A binder for this site on phosphoheptose isomerase from Bacillales faces a mixed chemical surface: target helices that present greasy methionines beside charged and amide side chains, with a long loop alongside. It must cover the nonpolar atoms without stranding the polar ones away from water or a partner. All structures and binding outcomes here are predictions from modelled complexes, not measurements.

The target sequence is: MNVQEEGFLLTSFTAHYMNEMKKVLTQIDYSLAGEIVMKIAQTWQSGSKIFIFGNGGSASTASHFACDLSKMTIVEGLPRLKVIALTDNIPIMTAWANDVSYSDIFAQQLIPLVEKGDLVIGITGSGNSGNILKAFEAANAAGAITIALTGYKGGKVKALSQKCLVVPSDSMQVIEDVHSFLTHAFSLELRAMLLNYLPDQQLKLVGEMELTKIY

The starting design, a 94-residue minibinder, is: GDDLDDDFDDAQSAFYKFFYLLFSSLEDGDDDELDDELDDMLDTYDDLFKKFFGIDIDDLEDVVENKDKLTPDDVYALYLQFVRQFFRALRRRR

On binder helix 1, Tyr16 lies against target Gly34 and Met38, and Asp9 forms a salt bridge with target Lys39. On helix 4, Tyr79 hydrogen-bonds to target Glu189, while Val83, Phe86 and Phe87 gather around target Met193. Each mutant is made from, and compared with, the best design so far, the incumbent.

When introduced into this binder, Tyr16→Arg and Arg88→His impair predicted binding. Tyr16 covers target Met38 and hydrogen-bonds to Glu189, whereas Arg88, on helix 4, only grazes target Pro199. The mutant cannot be placed reliably, so its contacts are unknown. Losing the ring at position 16 is a plausible cost, though the mutations are not separated. The starting design stays.

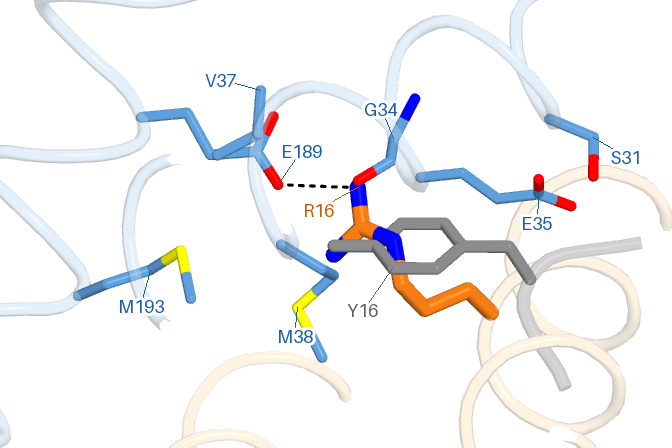
Tyr16→Arg near target Gly34, Met38 and Glu189, with the old side chain gray, the new one orange and target residues blue. In every panel, a dashed line is a polar contact in that particular model; the text goes by what most predictions agree on, which may be fewer bonds.

The next mutant carries Tyr16→His and Tyr76→Phe; predicted binding is enhanced. His16 gives up the bond to target Glu189 but nestles against Ser31, Gly34, Glu35 and Met38. On helix 4, Phe76 keeps its predecessor's contact with target Ile214 and adds Glu189 and Ala192. A smaller ring at 16 and a less polar one at 76 may seat the helices better. Both mutations are carried forward.

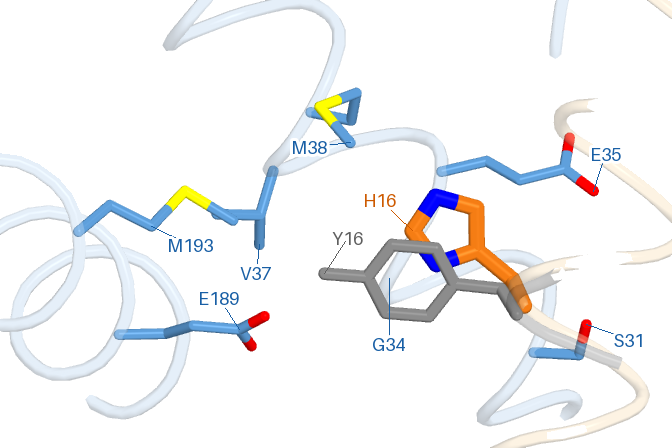
Tyr16→His beside target Ser31, Gly34, Glu35 and Met38.

The Leu80→Tyr, Phe86→Met variant is expected to lose much of its affinity. In the incumbent's helix 4, Leu80 fits among target Ala192, Met193, Asn196 and Ile214, and Phe86 meets target Met38 and Gln42. No dependable model of the mutant complex emerges. Tyrosine may be too bulky for leucine's place, although the loss of the ring at 86 could also matter. Neither is kept.

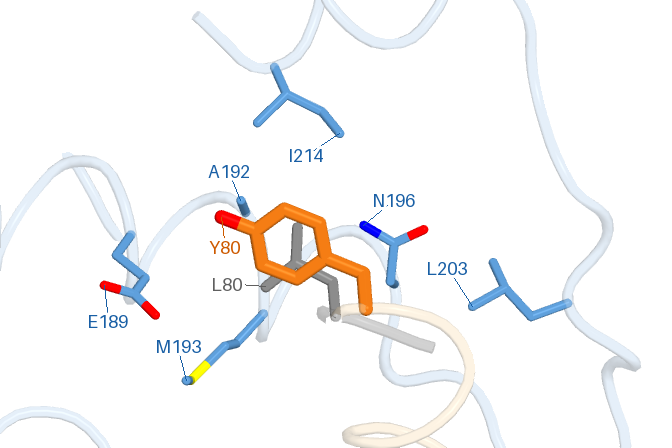
Leu80→Tyr among target Ala192, Met193, Asn196 and Ile214.

Introduced into helix 1, Gln12→Asp and Ser13→Lys improve predicted binding. Gln12 makes only glancing contacts, and Asp12 sits near the like charge of target Glu35, normally a liability. Lys13 replaces serine's hydrogen bond to that glutamate by lying against it, so its positive charge may outweigh the repulsion. The pair joins the incumbent.

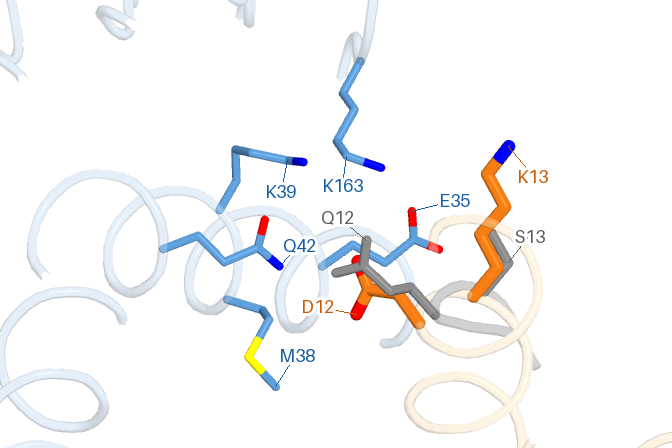
Gln12→Asp and Ser13→Lys near target Glu35, Met38 and Lys39.

With Lys13→Tyr and Arg84→Glu, modelled binding is greatly diminished. Tyr13 hardly reaches target Glu35, where the lysine rests. On helix 4, Glu84 retains arginine's contact with target Tyr197 and bonds to the backbone of Leu198, but the binder shifts and Leu80 loses its backbone hydrogen bond to target Asn196. Removing positive charge at either position may contribute. The incumbent stands.

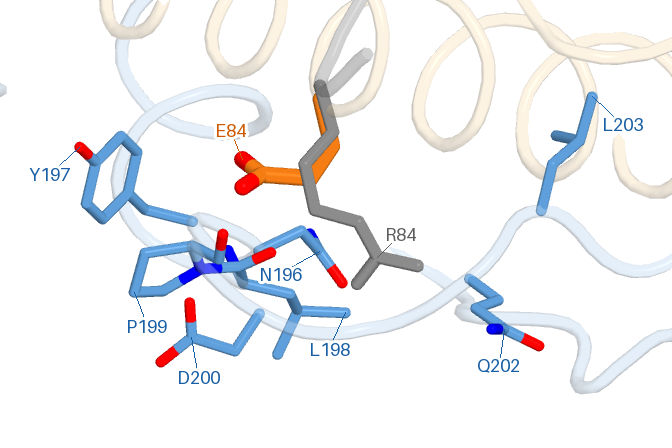
Arg84→Glu beside target Tyr197, Leu198 and Asp200.

The Phe87→Leu variant is predicted to gain affinity. Both side chains reach from helix 4 to target Ala41 and Tyr197, but leucine leans on Gln42 where phenylalanine meets Gln45. Neighbouring binder Arg88 also gains contact with target Tyr197, including a hydrogen bond to its backbone. This mutation is tested alone, and the inference is that a smaller, branched hydrophobe fits here better. It is retained.

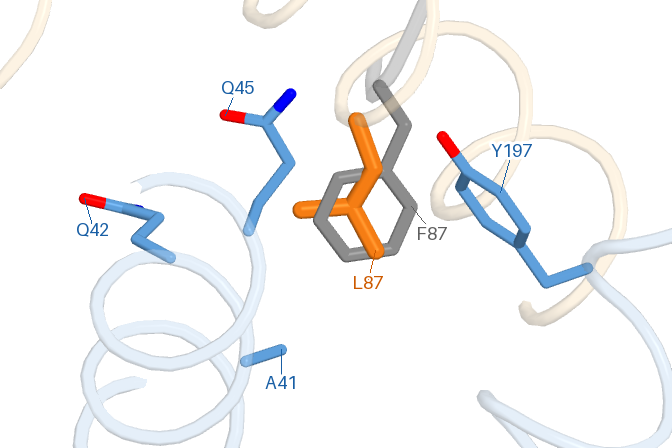
Phe87→Leu among target Ala41, Gln42, Gln45 and Tyr197.

When introduced together, Phe8→Met and Leu78→Glu severely impair computed binding. Phe8, on helix 1, rests on target Gln42, and Leu78, on helix 4, on target Met209. The mutant's placement is uncertain. A carboxylate against methionine would shed water with little in return, a likely but unisolated cause. Both are dropped.

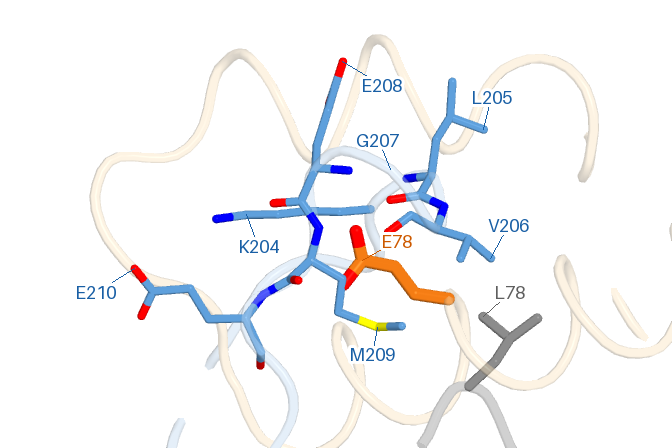
Leu78→Glu, laid onto the earlier design's pose, near target Val206 and Met209.

Another mutant pairs Arg84→Val with Arg91→Lys; predicted binding is sharply diminished. Arg84 now hydrogen-bonds to the target backbone at Asn196, Pro199 and Gln201, while Arg91, further along helix 4, touches target Gln45 and bonds to Tyr197. The mutant yields no trustworthy pose, but valine's side chain cannot donate such bonds, and lysine has less reach than arginine. Both arginines stay.

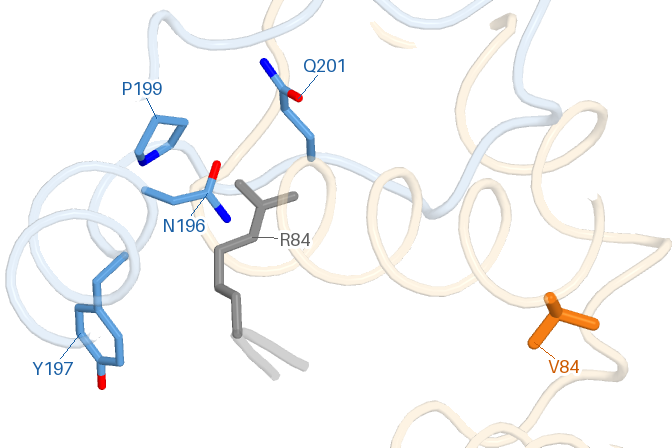
Arg84→Val, laid onto the earlier design's pose, with target Asn196, Tyr197, Pro199 and Gln201.

The Lys13→Ala, Arg84→Tyr variant is expected to lose a great deal of affinity. Ala13 only brushes target Glu35, giving up lysine's closer contact. Tyr84 still bonds to the target loop's backbone, from Leu198 to Gln201, yet binder Leu87 loses its contact with target Tyr197. Hydrogen bonds to this loop apparently do not suffice, and either lost charge could matter. The incumbent is unchanged.

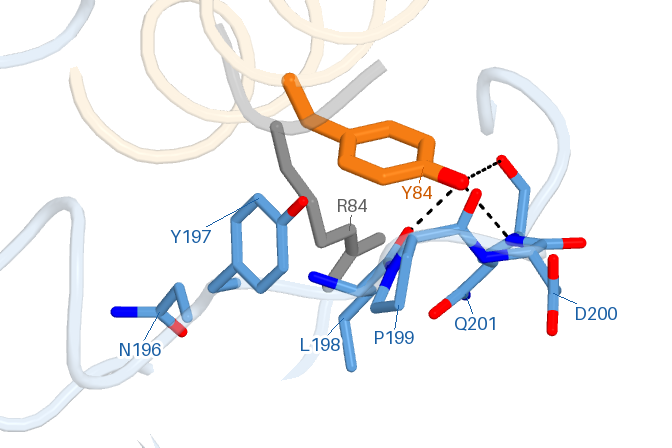
Arg84→Tyr against target Leu198, Pro199, Asp200 and Gln201.

In this binder, Lys17→Gln and Phe82→Ala have essentially no effect on predicted binding. Position 17, on helix 1, bonds to target Ser31 through its backbone, which glutamine does too. On helix 4, Ala82 loses phenylalanine's contact with target Leu203, and the binder shifts. That contact seems dispensable, but neither mutation is adopted.

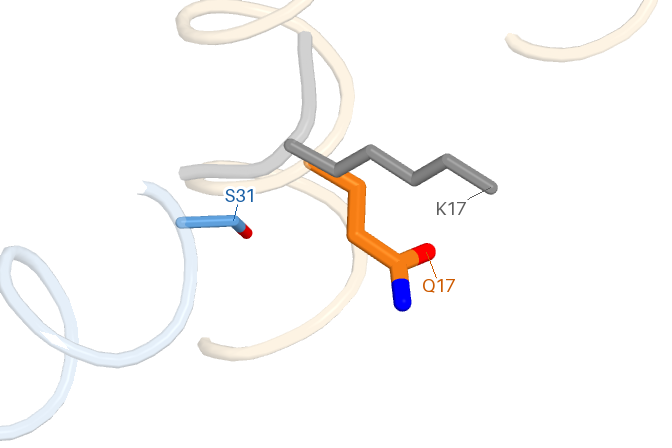
Lys17→Gln beside target Ser31.

In the single mutant Asp9→Ala, modelled binding is diminished. Neither side chain holds a steady target contact, since the starting salt bridge is absent from the incumbent, so direct contacts do not explain the result. The effect may be indirect: binder Phe76 leaves target Ile214, and binder Phe86 leaves target Gln42. Asp9 remains.

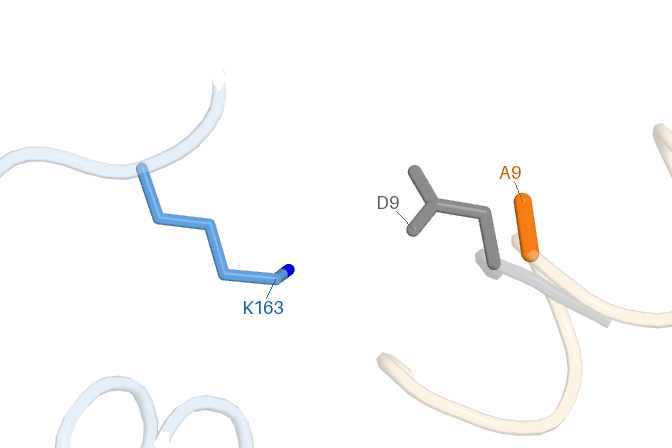
Asp9→Ala with target Lys163.

The Leu70→Val, Arg91→Leu variant is predicted to keep about the incumbent's affinity. At position 70, in a binder loop, either residue just skims target Val206. Leu91 forfeits arginine's hydrogen bond to target Tyr197 and most of its contact with Gln45. This tolerance suggests that position 84 mattered more in the earlier Arg84→Val, Arg91→Lys mutant. The incumbent holds.

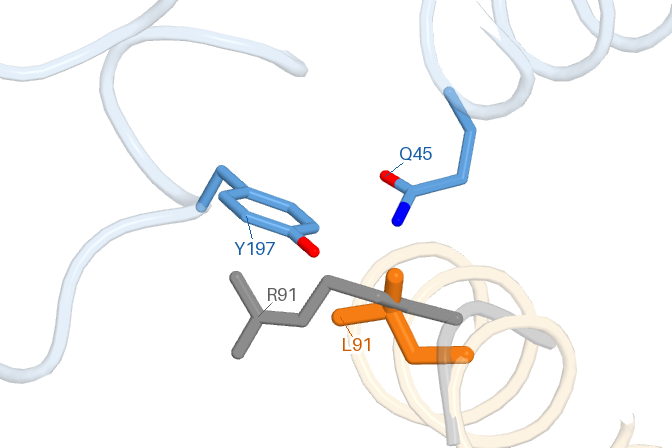
Arg91→Leu near target Gln45 and Tyr197.

Introduced into helix 4, Leu87→Arg and Arg91→Met strongly impair predicted binding. They replace leucine's fit against target Ala41, Gln42 and Tyr197, and arginine's bond to Tyr197, and no reliable arrangement is found. Because position 91 tolerates leucine, the likelier cause is a long, charged side chain in the largely nonpolar space at 87. Both are discarded.

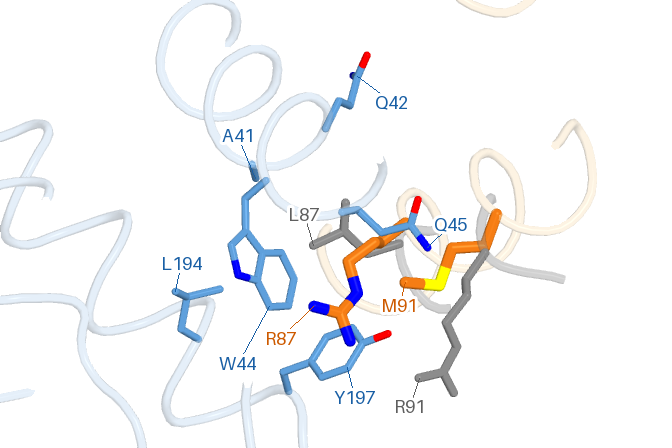
Leu87→Arg and Arg91→Met, laid onto the earlier design's pose, near target Ala41, Gln45 and Tyr197.

The following mutant combines Leu90→Val and Arg94→Glu; computed binding is enhanced. Leu90, on helix 4, presses on target Gln42, and the terminal Arg94 on target Ser46, whereas their replacements make only light contact. Binder Asp12 also no longer sits close to target Glu35. Relief of crowding or repulsion is possible, but the contacts give no clear explanation. Both enter the incumbent.

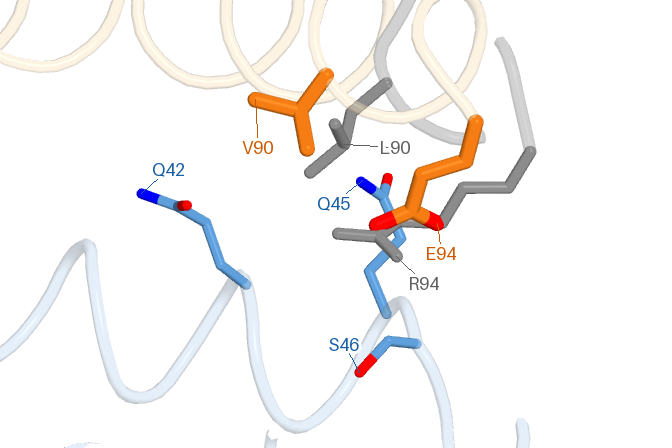
Leu90→Val and Arg94→Glu near target Gln42, Gln45 and Ser46.

The Arg88→Leu variant is expected to roughly match the incumbent's affinity. Arg88 by now only skirts target Gln45 and the loop from Leu198 to Asp200. Leu88 settles on target Tyr197, while binder Phe82 loses target Leu203, so gain and loss may cancel. Arg88 is kept.

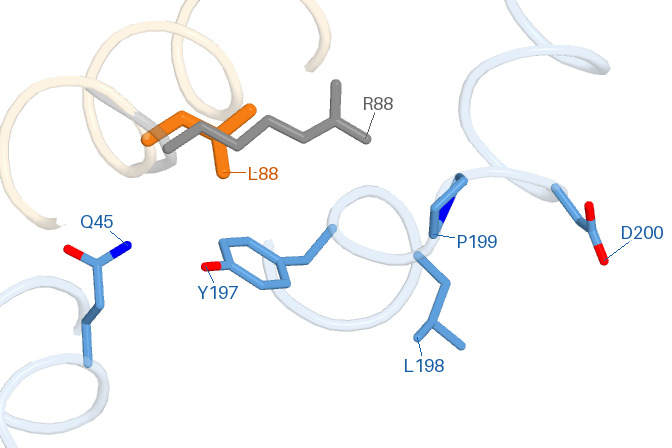
Arg88→Leu beside target Gln45, Tyr197 and Pro199.

When introduced into the incumbent, Phe49→Met and Glu94→Arg impair predicted binding. Position 49, on helix 2, has no lasting target contact in either form, and position 94 merely grazes target Ser46 in both. Binder Asp12 again approaches target Glu35. The result fits a preference for glutamate at 94, but methionine could instead disturb the binder's own fold. Neither is carried forward.

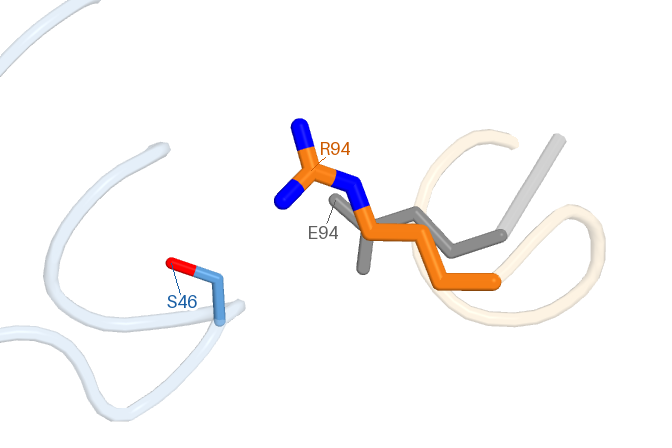
Glu94→Arg beside target Ser46.

The best design overall carries Gln12→Asp, Ser13→Lys, Tyr16→His, Tyr76→Phe, Phe87→Leu, Leu90→Val and Arg94→Glu. It is predicted to bind far better than the start, with a confidently modelled interface.

Its sequence is: GDDLDDDFDDADKAFHKFFYLLFSSLEDGDDDELDDELDDMLDTYDDLFKKFFGIDIDDLEDVVENKDKLTPDDVFALYLQFVRQFLRAVRRRE

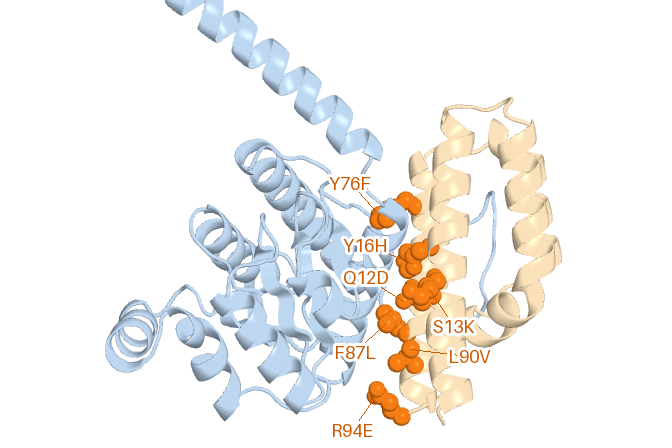
The final complex, with the target pale blue, the binder pale orange and side chains that differ from the start as orange spheres.

The predictions favor a binder that covers target Met38, Ala41, Ala192 and Met193 with well-fitted hydrophobic side chains from helix 4: Phe76, Leu80, Val83, Phe86 and Leu87. Leucine at 87 is the only improvement shown in isolation. On helix 1, they favor the compact ring of His16 over target Gly34 and the positive Lys13 beside target Glu35. At the edges, the favored design keeps Tyr79 bonded to target Glu189, Leu78 against target Met209, and Arg84 reaching the backbone of target Asn196 and the charge of Asp200.

The predictions disfavor charge at binder positions 78 and 87, extra bulk at 80, arginine at 16 and the tested replacements of Arg84, although each of these lessons comes from paired mutations. They also favor keeping Asp9, and perhaps Glu94, despite little direct contact. Binder positions 17, 70, 82, 88 and 91 appear to leave the most room for change.